# Fitting a nanobody to a DUF1819 protein

The surface this nanobody covers combines helices bearing charged and hydrophobic side chains with neighbouring loops and the very end of the target chain. The target is a DUF1819 domain-containing protein from Halanaerobiales. All structures and binding outcomes here are computed, and none has been measured.

Target sequence: MKGFDRPLKPEWVYEMIQRLEVGDKLSEHKEELDEVLKELTGKTGKRKVRTVIGRYFLKDLDKPRQRSVQDSLIFRLIKEQQLDEVKPVMLFNLLVKAPILQYFSEQLFNLYERQQEINAAFLRKKAYQRIGERDIARRSLRNFLSTLTDFGILQQQDRKIFIWNKRLIVNEENFINFLKLYSKFYLKSPQISLNDLPEYLLFYFDLPNVREIAQKYNNVHWDYTRRLQAAIVTLY

Starting nanobody: QLQLVESGGGLVQAGGSLRLSCTASGSTYNIGWFRQGPGKEREFVAVISLFWDNTYYVDSVKGRFTISRDNAKNTLYLQMNSLKSEDTAVYYCAAVSWSGGLFDYWGKGTRVTVSS

The predicted pose of the binder on its target:
Amino acid sequence: MKGFDRPLKPEWVYEMIQRLEVGDKLSEHKEELDEVLKELTGKTGKRKVRTVIGRYFLKDLDKPRQRSVQDSLIFRLIKEQQLDEVKPVMLFNLLVKAPILQYFSEQLFNLYERQQEINAAFLRKKAYQRIGERDIARRSLRNFLSTLTDFGILQQQDRKIFIWNKRLIVNEENFINFLKLYSKFYLKSPQISLNDLPEYLLFYFDLPNVREIAQKYNNVHWDYTRRLQAAIVTLY
Amino acid sequence: QLQLVESGGGLVQAGGSLRLSCTASGSTYNIGWFRQGPGKEREFVAVISLFWDNTYYVDSVKGRFTISRDNAKNTLYLQMNSLKSEDTAVYYCAAVSWSGGLFDYWGKGTRVTVSS
């Protein structure tokens, strides 16, 4: 399982993308992008953050040697929306593309209620047992919790203790974008069984009514089919 | 503001063919065709998406109509074969923006008349 090597701030992703266009060569914009990252000391830290942002927001996930900005859904959404509006979609884009963050999100959902404090030491022990690489597990968990905090999902109370913040509001249009990202990068299929959406989403997001959205946007974004016990959208 | 311009409508005999075109002033996410026959409500015909490159057709045109696009030209096509009198309508090109939502962008329409 690939580790999550640097925490991300939504402001970093947002501001970098405002400075880029589809097709730009990232090596030609290095100074511009590093100015966004000026709060970080050291060239190695900035380079690693650029690499993580590039992987999940700027490049085709399946083309690690890509040097230029891909024309993608997430890039265009971040270009077109205000930061607070697009922030939930930015986070979900990261989650569907990074299996280790999906694992940590499942652990939070399985181990805690939203009114409970989150103990990072306990989660690290669980992550070590699953991943089997102590340094990767510790670093990735720290970066995950820091990223959720920077996105406004968590608040840090002390070194080891985090608490839940208000859920991020997801408007109808951006919930459609959630389903598109989920379909493309998690399922790798245009068909979504609405009963199978990850339950940890309800810990992070205040979502619209899923069934109402499926019906409202039928023949706009998908073909909505109800079978006896299942509700399926087939995205166009 | 995205603009959509249809062309290719006309008079055709039953069993004949027409090809409709729609040129968009910019890129679109989902783009498709609707139609409105005399005294009828507007109805969905076909859609194609950039995301999955998937197509969908209303049952009454399945196997007779083919939707396609040329992304380099921002142009959508509807090939209509085996036309029937019930296909007589004003055909509208419609699009959803990259931000999602409903079909908010509409062309002015192109008339197709199928005579017996």
């Amino acid at each position: 399982m690939k580790g999550f090597d640097r925490p991300l701030k939504p402001e970093w992703v947002y501001e970098m993308i405002q400075r880029l266009e589809v097709g730009d060569k990232l090596s030609e914009h290095k100074e511009e992008l590093d100015e966004v990252l000026k709060e970080l000391t050291g060239k190695t830290g900035k380079r690693k953050v650029r690499t993580v942002i590039g992987r999940y927001f700027l490049k085709d996930l399946d083309k690690p040697r890509q040097r230029s900005v891909q024309d993608s859904l997430i890039f265009r959404l971040i270009k077109e929306q205000q930061l607070d509006e697009v922030k939930p979609v930015m986070l979900f884009n990261l989650l569907v593309k990074a299996p280790i963050l999906q694992y940590f999100s499942e652990q939070l959902f399985n181990l805690y209620e939203r009114q409970q404090e989150i103990n990072a030491a306990f989660l690290r022990k669980k992550a070590y047992q699953r991943i089997g690489e102590r340094d990767i597990a510790r670093r990735s968990l720290r970066n995950f919790l820091s990223t959720l905090t920077d996105f406004g999902i968590l608040q840090q109370q002390d070194r080891k203790i985090f608490i839940w913040n208000k859920r991020l509001i997801v408007n109808e249009e951006n919930f459609i974008n959630f389903l598109k990202l989920y379909s493309k990068f998690y399922l790798k299929s245009p068909q979504i069984s609405l009963n199978d959406l990850p339950e940890y989403l309800l810990f992070y997001f205040d979502l619209p009514n899923v069934r109402e959205i499926a019906q409202k946007y039928n023949n706009v974004h998908w073909d909505y089919t109800r079978r006896l016990q299942a509700a399926i959208v087939t995205l166009y | 503001q995205l603009q959509l311009v249809e062309s290719g409508g006309g008079l055709v005999q039953a069993g004949g063919s027409l090809r409709l075109s729609c040129t968009a002033s910019g890129s679109t996410y989902n783009i498709g065709w609707f139609r409105q026959g005399p005294g009828k409500e507007r109805e969905f015909v076909a859609v194609i998406s950039l995301f999955w490159d998937n197509t969908y057709y209303v049952d009454s045109v399945k196997g007779r109509f083919t939707i396609s696009r040329d992304n380099a030209k921002n142009t959508l096509y509807l090939q209509m074969n085996s036309l029937k009198s019930e296909d007589t309508a004003v055909y509208y090109c419609a699009a959803v923006s990259w931000s999602g939502g409903l079909f908010d962008y509409w062309g002015k329409g192109t008339r197709v008349t199928v005579s017996s």

Numbering runs sequentially along each chain and follows no antibody scheme. Each candidate makes one or more swaps in the current lead, the best design so far, beginning with the starting nanobody.

## Ser49Asp

Does the binder attach better after Ser49Asp?

Prediction: No, it attaches far less well.

Binder Ser49, in the second binding loop (CDR2), rests against target Tyr236 and hydrogen bonds to its backbone. With aspartate, the nanobody cannot be placed reliably. A larger, charged group is probably hard to bury where a small hydroxyl fits, and serine stays.

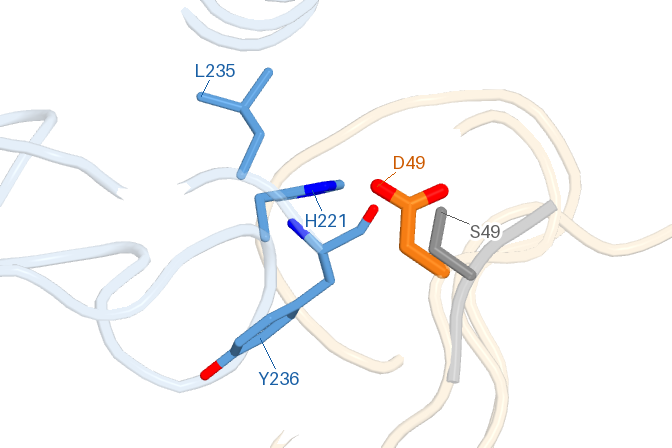
Ser49Asp laid onto the earlier design's pose near target His221, Leu235 and Tyr236, with the old side chain gray, the new one orange and target residues blue. Here and below, any dashes link polar atoms that lie close in one sampled model; the text goes by what most predictions agree on, which may be fewer bonds.

## Phe51Tyr

Is Phe51Tyr enhancing, neutral or detrimental for affinity?

Prediction: Strongly detrimental.

Binder Phe51, also in CDR2, lies against target Leu73, Lys180 and Lys184, with a backbone hydrogen bond to Lys184. Tyrosine adds only a hydroxyl, yet no dependable complex emerges. Lysines have greasy stems beneath their charged tips, and this patch may have no room for an extra polar group.

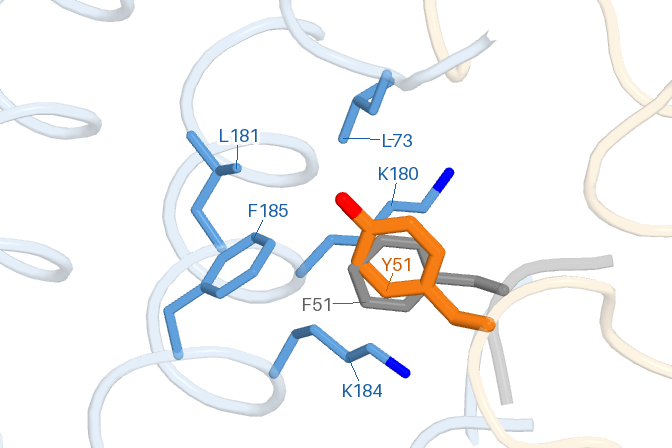
Phe51Tyr beside target Leu73, Lys180, Leu181, Lys184 and Phe185.

## Phe51Leu + Ser97Thr

How does Phe51Leu + Ser97Thr stack up against the current lead?

Prediction: Ahead of it, so both swaps carry forward.

Binder Leu51 keeps the lysine contacts and the backbone bond, while trading target Leu73 for Leu235. Position 97, in the third binding loop (CDR3), has no lasting target contact before or after, and binder Ser27 loses its hydrogen bond to target Arg76. A better fit for leucine is plausible, but this candidate cannot separate the two swaps.

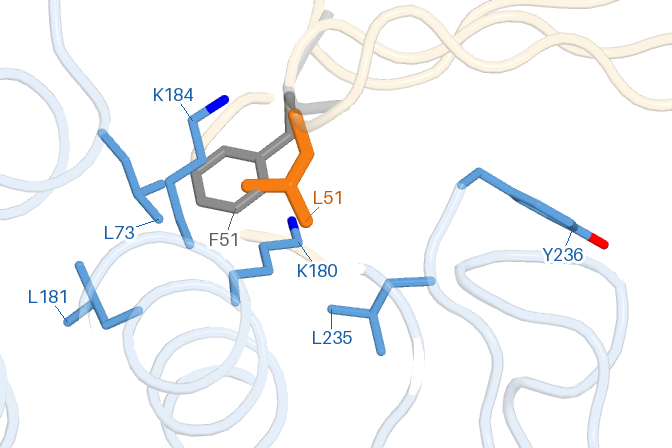
Phe51Leu among target Leu73, Lys180, Lys184 and Leu235.

## Gly101Val

Is Gly101Val favourable or unfavourable for binding?

Prediction: Unfavourable.

Binder Gly101 in CDR3 hydrogen bonds through its backbone to target His221. Valine keeps that bond and adds contact with target Glu173 and Tyr217. However, binder Asn30 loses its bond to His221, and binder Trp52 its backbone bond to target Tyr236. Making room for a side chain may shift the whole nanobody.

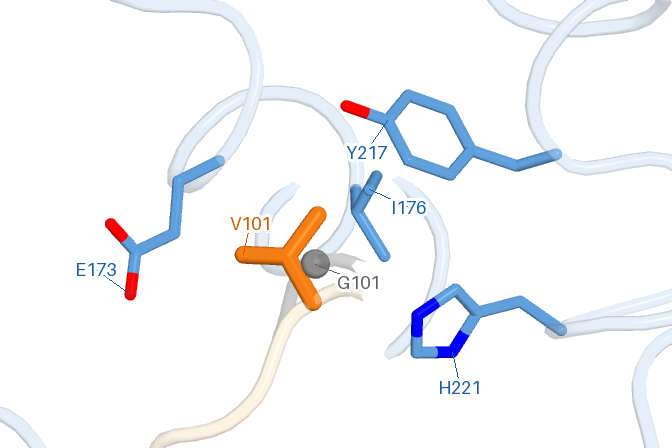
Gly101Val near target Glu173, Ile176, Tyr217 and His221.

## Leu51Ile

Does Leu51Ile make the binder hold on better?

Prediction: No, it holds much less well.

Binder Leu51 nestles among target Lys180, Lys184 and Leu235, whereas the isoleucine candidate finds no convincing placement. The two side chains are equal in size and similarly greasy, so shape is the likely cause: isoleucine branches right beside the backbone, leucine one carbon further out.

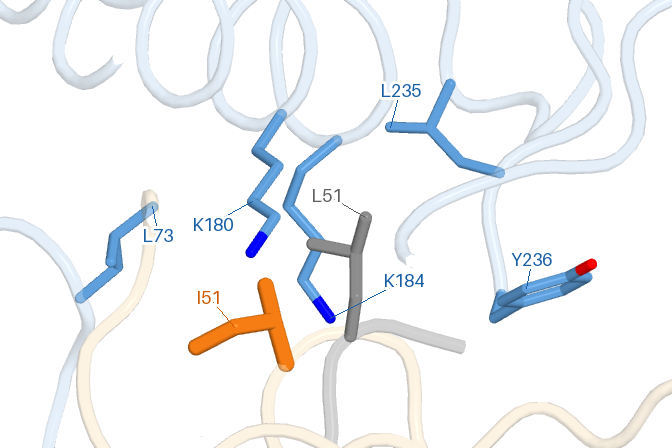
Leu51Ile with target Leu73, Lys180, Lys184, Leu235 and Tyr236.

## Trp98Leu

Would you class Trp98Leu as enhancing, neutral or detrimental?

Prediction: Highly detrimental.

Binder Trp98 in CDR3 covers target Ser72, Leu73 and Arg76. Leucine keeps Leu73 and Arg76 but leaves Ser72 for Leu77 and Glu80, and binder Trp52 loses its backbone bond to target Tyr236. A broad ring can lie flat against an arginine, an advantage leucine probably cannot replace.

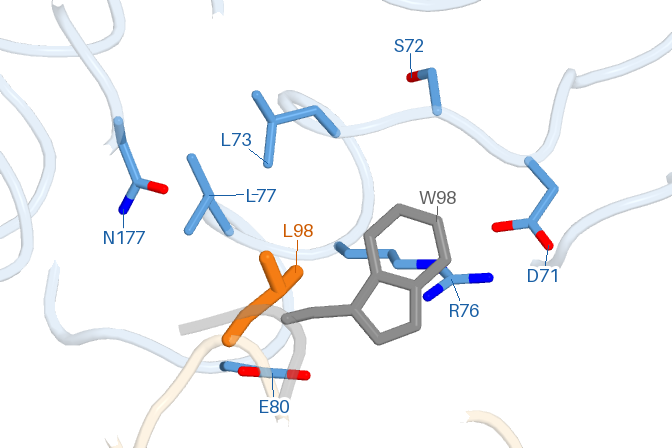
Trp98Leu beside target Ser72, Leu73, Arg76, Leu77 and Glu80.

## Asn30Gly

Where does Asn30Gly stand against the current lead?

Prediction: Far behind it.

Binder Asn30, in the first binding loop (CDR1), hydrogen bonds to target His221 and the backbone of Val220. Glycine removes the side-chain amide, and the modelled complex becomes unreliable. Lost hydrogen bonding is a likely reason, perhaps compounded by a floppier loop.

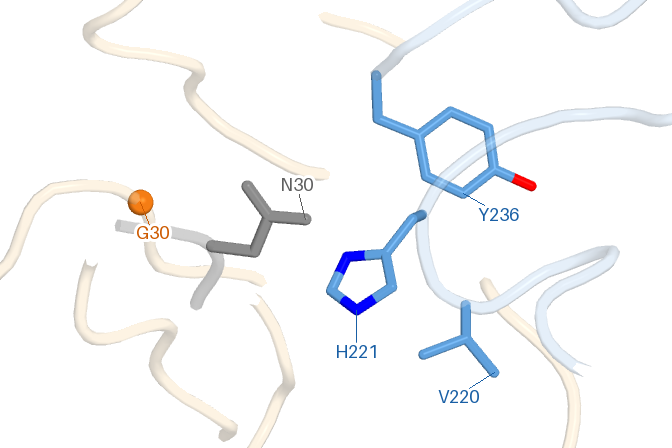
Asn30Gly near target Val220, His221 and Tyr236.

## Leu51Thr

Does Leu51Thr count as favourable or unfavourable?

Prediction: Unfavourable.

Where leucine fills the space by target Lys180, Lys184 and Leu235, threonine only grazes Lys184 and Tyr236. Binder Trp98 gains contact with target Glu173, but binder Asn30 and Trp52 lose their bonds to target His221 and Tyr236, respectively. Threonine seems too short and polar, though the contacts do not explain why it fares better than isoleucine.

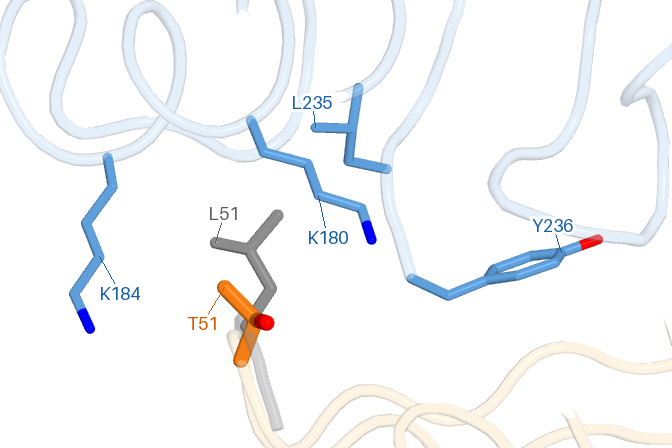
Leu51Thr beside target Lys180, Lys184, Leu235 and Tyr236.

## Thr55Pro

With Thr55Pro, does the binder attach better than before?

Prediction: Yes, and this candidate becomes the current lead.

Neither residue at binder position 55, at the end of CDR2, holds a contact with the target. Its neighbours change, however: Trp52 now reaches target Leu235, and Asn54 forms a backbone-to-backbone hydrogen bond with target Tyr236. Proline restricts the backbone and may hold the loop in a shape that suits the target's chain end.

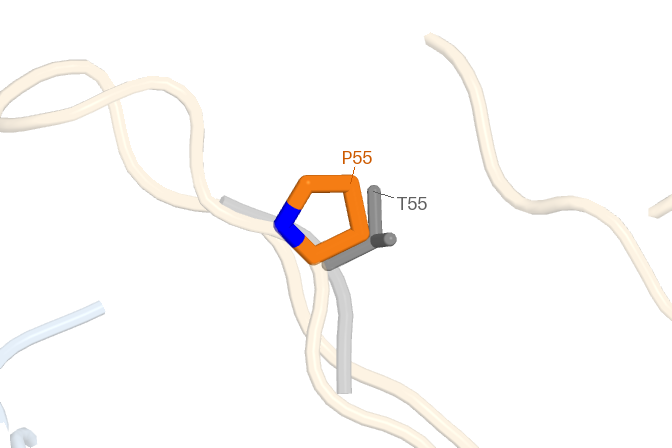
Thr55Pro, with no target residue close enough to be drawn.

## Asn54Ile + Gly100Arg

Does Asn54Ile + Gly100Arg enhance affinity, leave it alone or harm it?

Prediction: It harms it greatly.

Binder Asn54 hydrogen bonds to the backbones of target Leu235 and Tyr236 and leans on Tyr236. Isoleucine exchanges all this for contact with target Pro190. Binder Arg100, like the glycine before it, only brushes target Glu173 and His221. The lost bonds suggest a cause, but neither swap is tested alone.

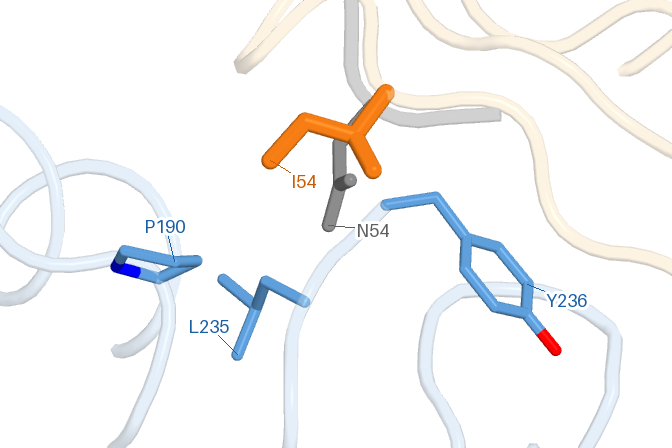
Asn54Ile near target Pro190, Leu235 and Tyr236.

## Val96Glu + Trp98Phe

How does Val96Glu + Trp98Phe compare with the current lead?

Prediction: A long way behind.

In CDR3, binder Val96 skims target Val220 and His221, while Trp98 covers target Ser72, Leu73 and Arg76. The candidate has no trustworthy bound arrangement. A charge at 96, a smaller ring at 98 or both could be responsible.

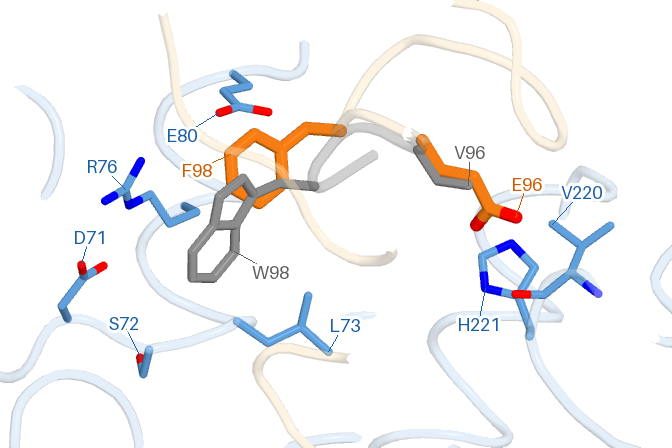
Val96Glu + Trp98Phe laid onto the earlier design's pose near target Ser72, Leu73, Arg76, Val220 and His221.

## Gly101Trp

Is Gly101Trp a favourable or an unfavourable swap?

Prediction: Very unfavourable.

Binder Gly101 brings its backbone within hydrogen-bonding distance of target His221. With tryptophan there, the nanobody's position on the target becomes uncertain. Together with the valine result, this suggests that the loop passes too close to the target to carry bulk.

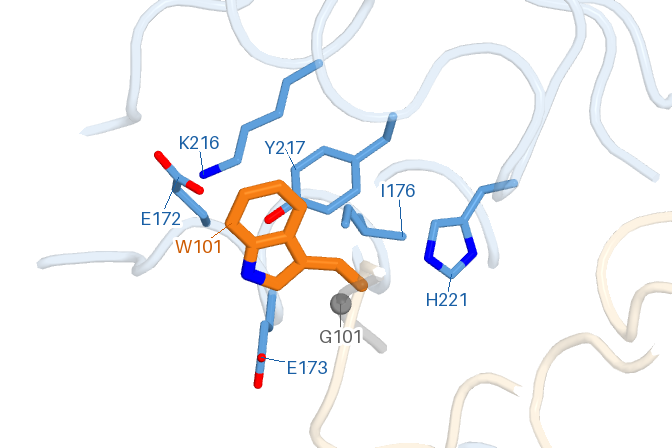
Gly101Trp laid onto the earlier design's pose near target Glu173, Ile176, Tyr217 and His221.

## Gly100His + Gly101Leu

Does the binder grip better after Gly100His + Gly101Leu?

Prediction: No, far less well.

Binder His100 gives up glycine's faint contact with target Glu173 and His221. Leu101 keeps the backbone bond to His221 and meets target Glu173 and Tyr217. In CDR2, Trp52 gains contact with target Ser183 but leaves Leu235, and Asn54 loses its backbone bond to target Tyr236. This resembles the disturbance seen with valine at 101, although histidine may contribute.

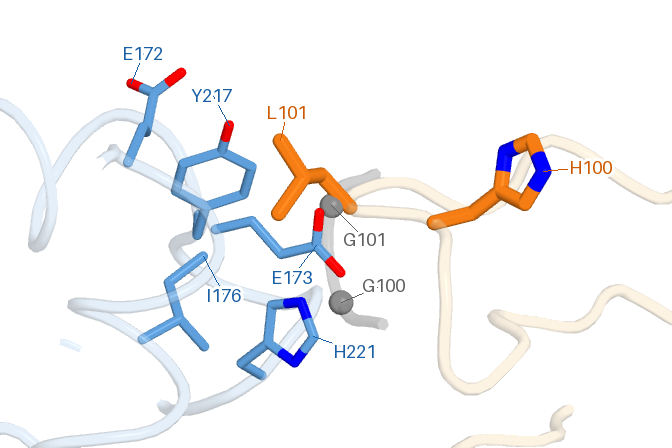
Gly100His + Gly101Leu beside target Glu172, Glu173, Ile176, Tyr217 and His221.

## Tyr29Asp + Trp98Glu

Is the effect of Tyr29Asp + Trp98Glu enhancing, neutral or detrimental?

Prediction: Severely detrimental.

In CDR1, binder Asp29 replaces tyrosine's packing against target Leu73 and Lys180 with a salt bridge to Lys180. Binder Glu98 forms a salt bridge to target Arg76 and touches Glu80, but leaves Ser72 and Leu73.

Elsewhere, binder Ser49 gains a hydrogen bond to target Tyr236, Trp52 trades contact with target Leu235 for Ser183, and both Trp52 and Asn54 lose backbone bonds to Tyr236. Exposed salt bridges compete with water and probably cannot repay the lost aromatic cover.

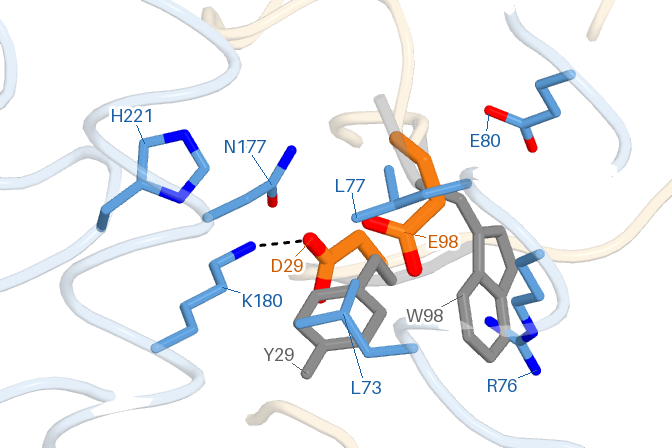
Tyr29Asp + Trp98Glu near target Leu73, Arg76, Glu80 and Lys180.

## Phe103Trp

How does Phe103Trp measure up to the current lead?

Prediction: Ahead of it, and the swap is kept.

Binder Phe103 in CDR3 sits against target Val220. Tryptophan preserves that contact and adds a hydrogen bond to the backbone of target Asn219, something its ring NH allows and phenylalanine's ring cannot offer. This appears to outweigh binder Asn54 losing its packing and backbone bond with target Tyr236.

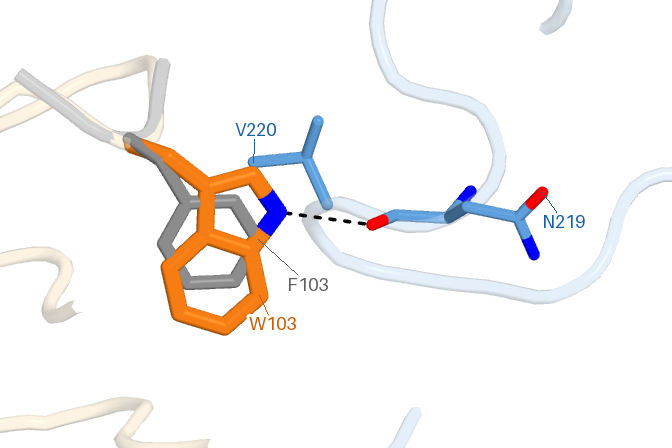
Phe103Trp beside target Asn219 and Val220.

## Ser49Arg

Would Ser49Arg be favourable or unfavourable for binding?

Prediction: Strongly unfavourable.

In the current lead, binder Ser49 tucks against target Tyr236. With arginine, no credible complex is found. Since aspartate also fares badly, the trouble is probably extra size or buried charge of either sign.

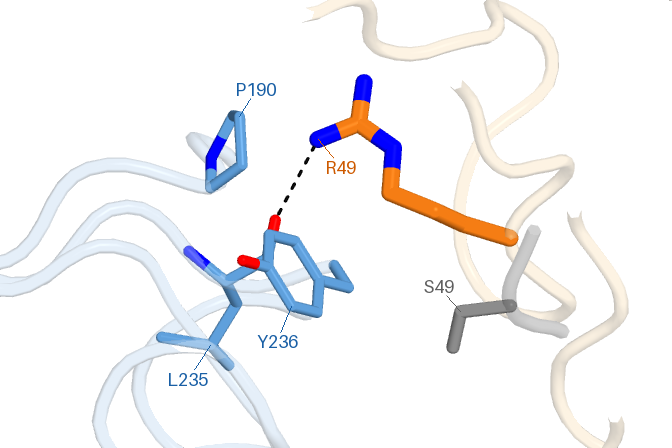
Ser49Arg laid onto the earlier design's pose near target Pro190, Leu235 and Tyr236.

## What this target wants

The best design carries Phe51Leu + Thr55Pro + Ser97Thr + Phe103Trp. It is predicted to bind far better than the start, with a confidently modelled interface.

Final nanobody: QLQLVESGGGLVQAGGSLRLSCTASGSTYNIGWFRQGPGKEREFVAVISLLWDNPYYVDSVKGRFTISRDNAKNTLYLQMNSLKSEDTAVYYCAAVTWSGGLWDYWGKGTRVTVSS

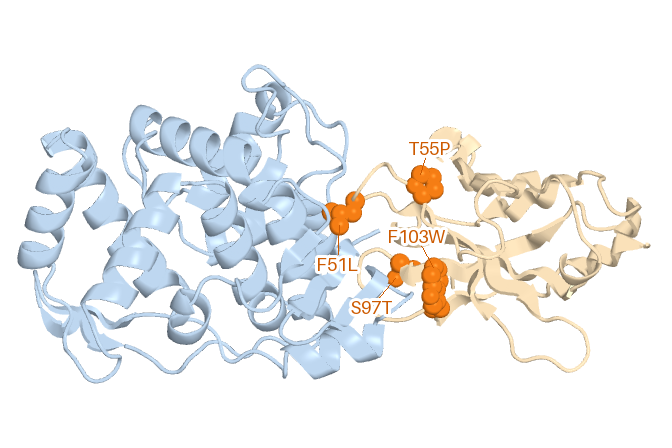
The whole final complex, with the target pale blue, the binder pale orange and side chains that differ from the start as orange spheres.

Over the target's helices, the predictions favour broad aromatic side chains: binder Tyr29 on target Leu73 and Lys180, and binder Trp98 across target Asp71, Ser72, Leu73 and Arg76. At binder position 51 they favour a nonpolar side chain with no branch beside the backbone, with leucine in the best design.

Around target Tyr236, they favour a small, neutral residue at binder position 49, asparagine retained at 54 and proline at 55. Binder Trp52 and Tyr56 supply much of the contact here, though neither is varied. Along target Asn219 to His221, they favour hydrogen bonds from binder Asn30, Trp103 and the backbone of Gly101.

The predictions argue against charge at binder position 49, tyrosine or early branching at 51, removing the amide at 30, shrinking Trp98 and adding bulk at 101. They also disfavour trading the aromatic pair at 29 and 98 for salt bridges. A new contact has to be weighed against what the rest of the interface gives up for it.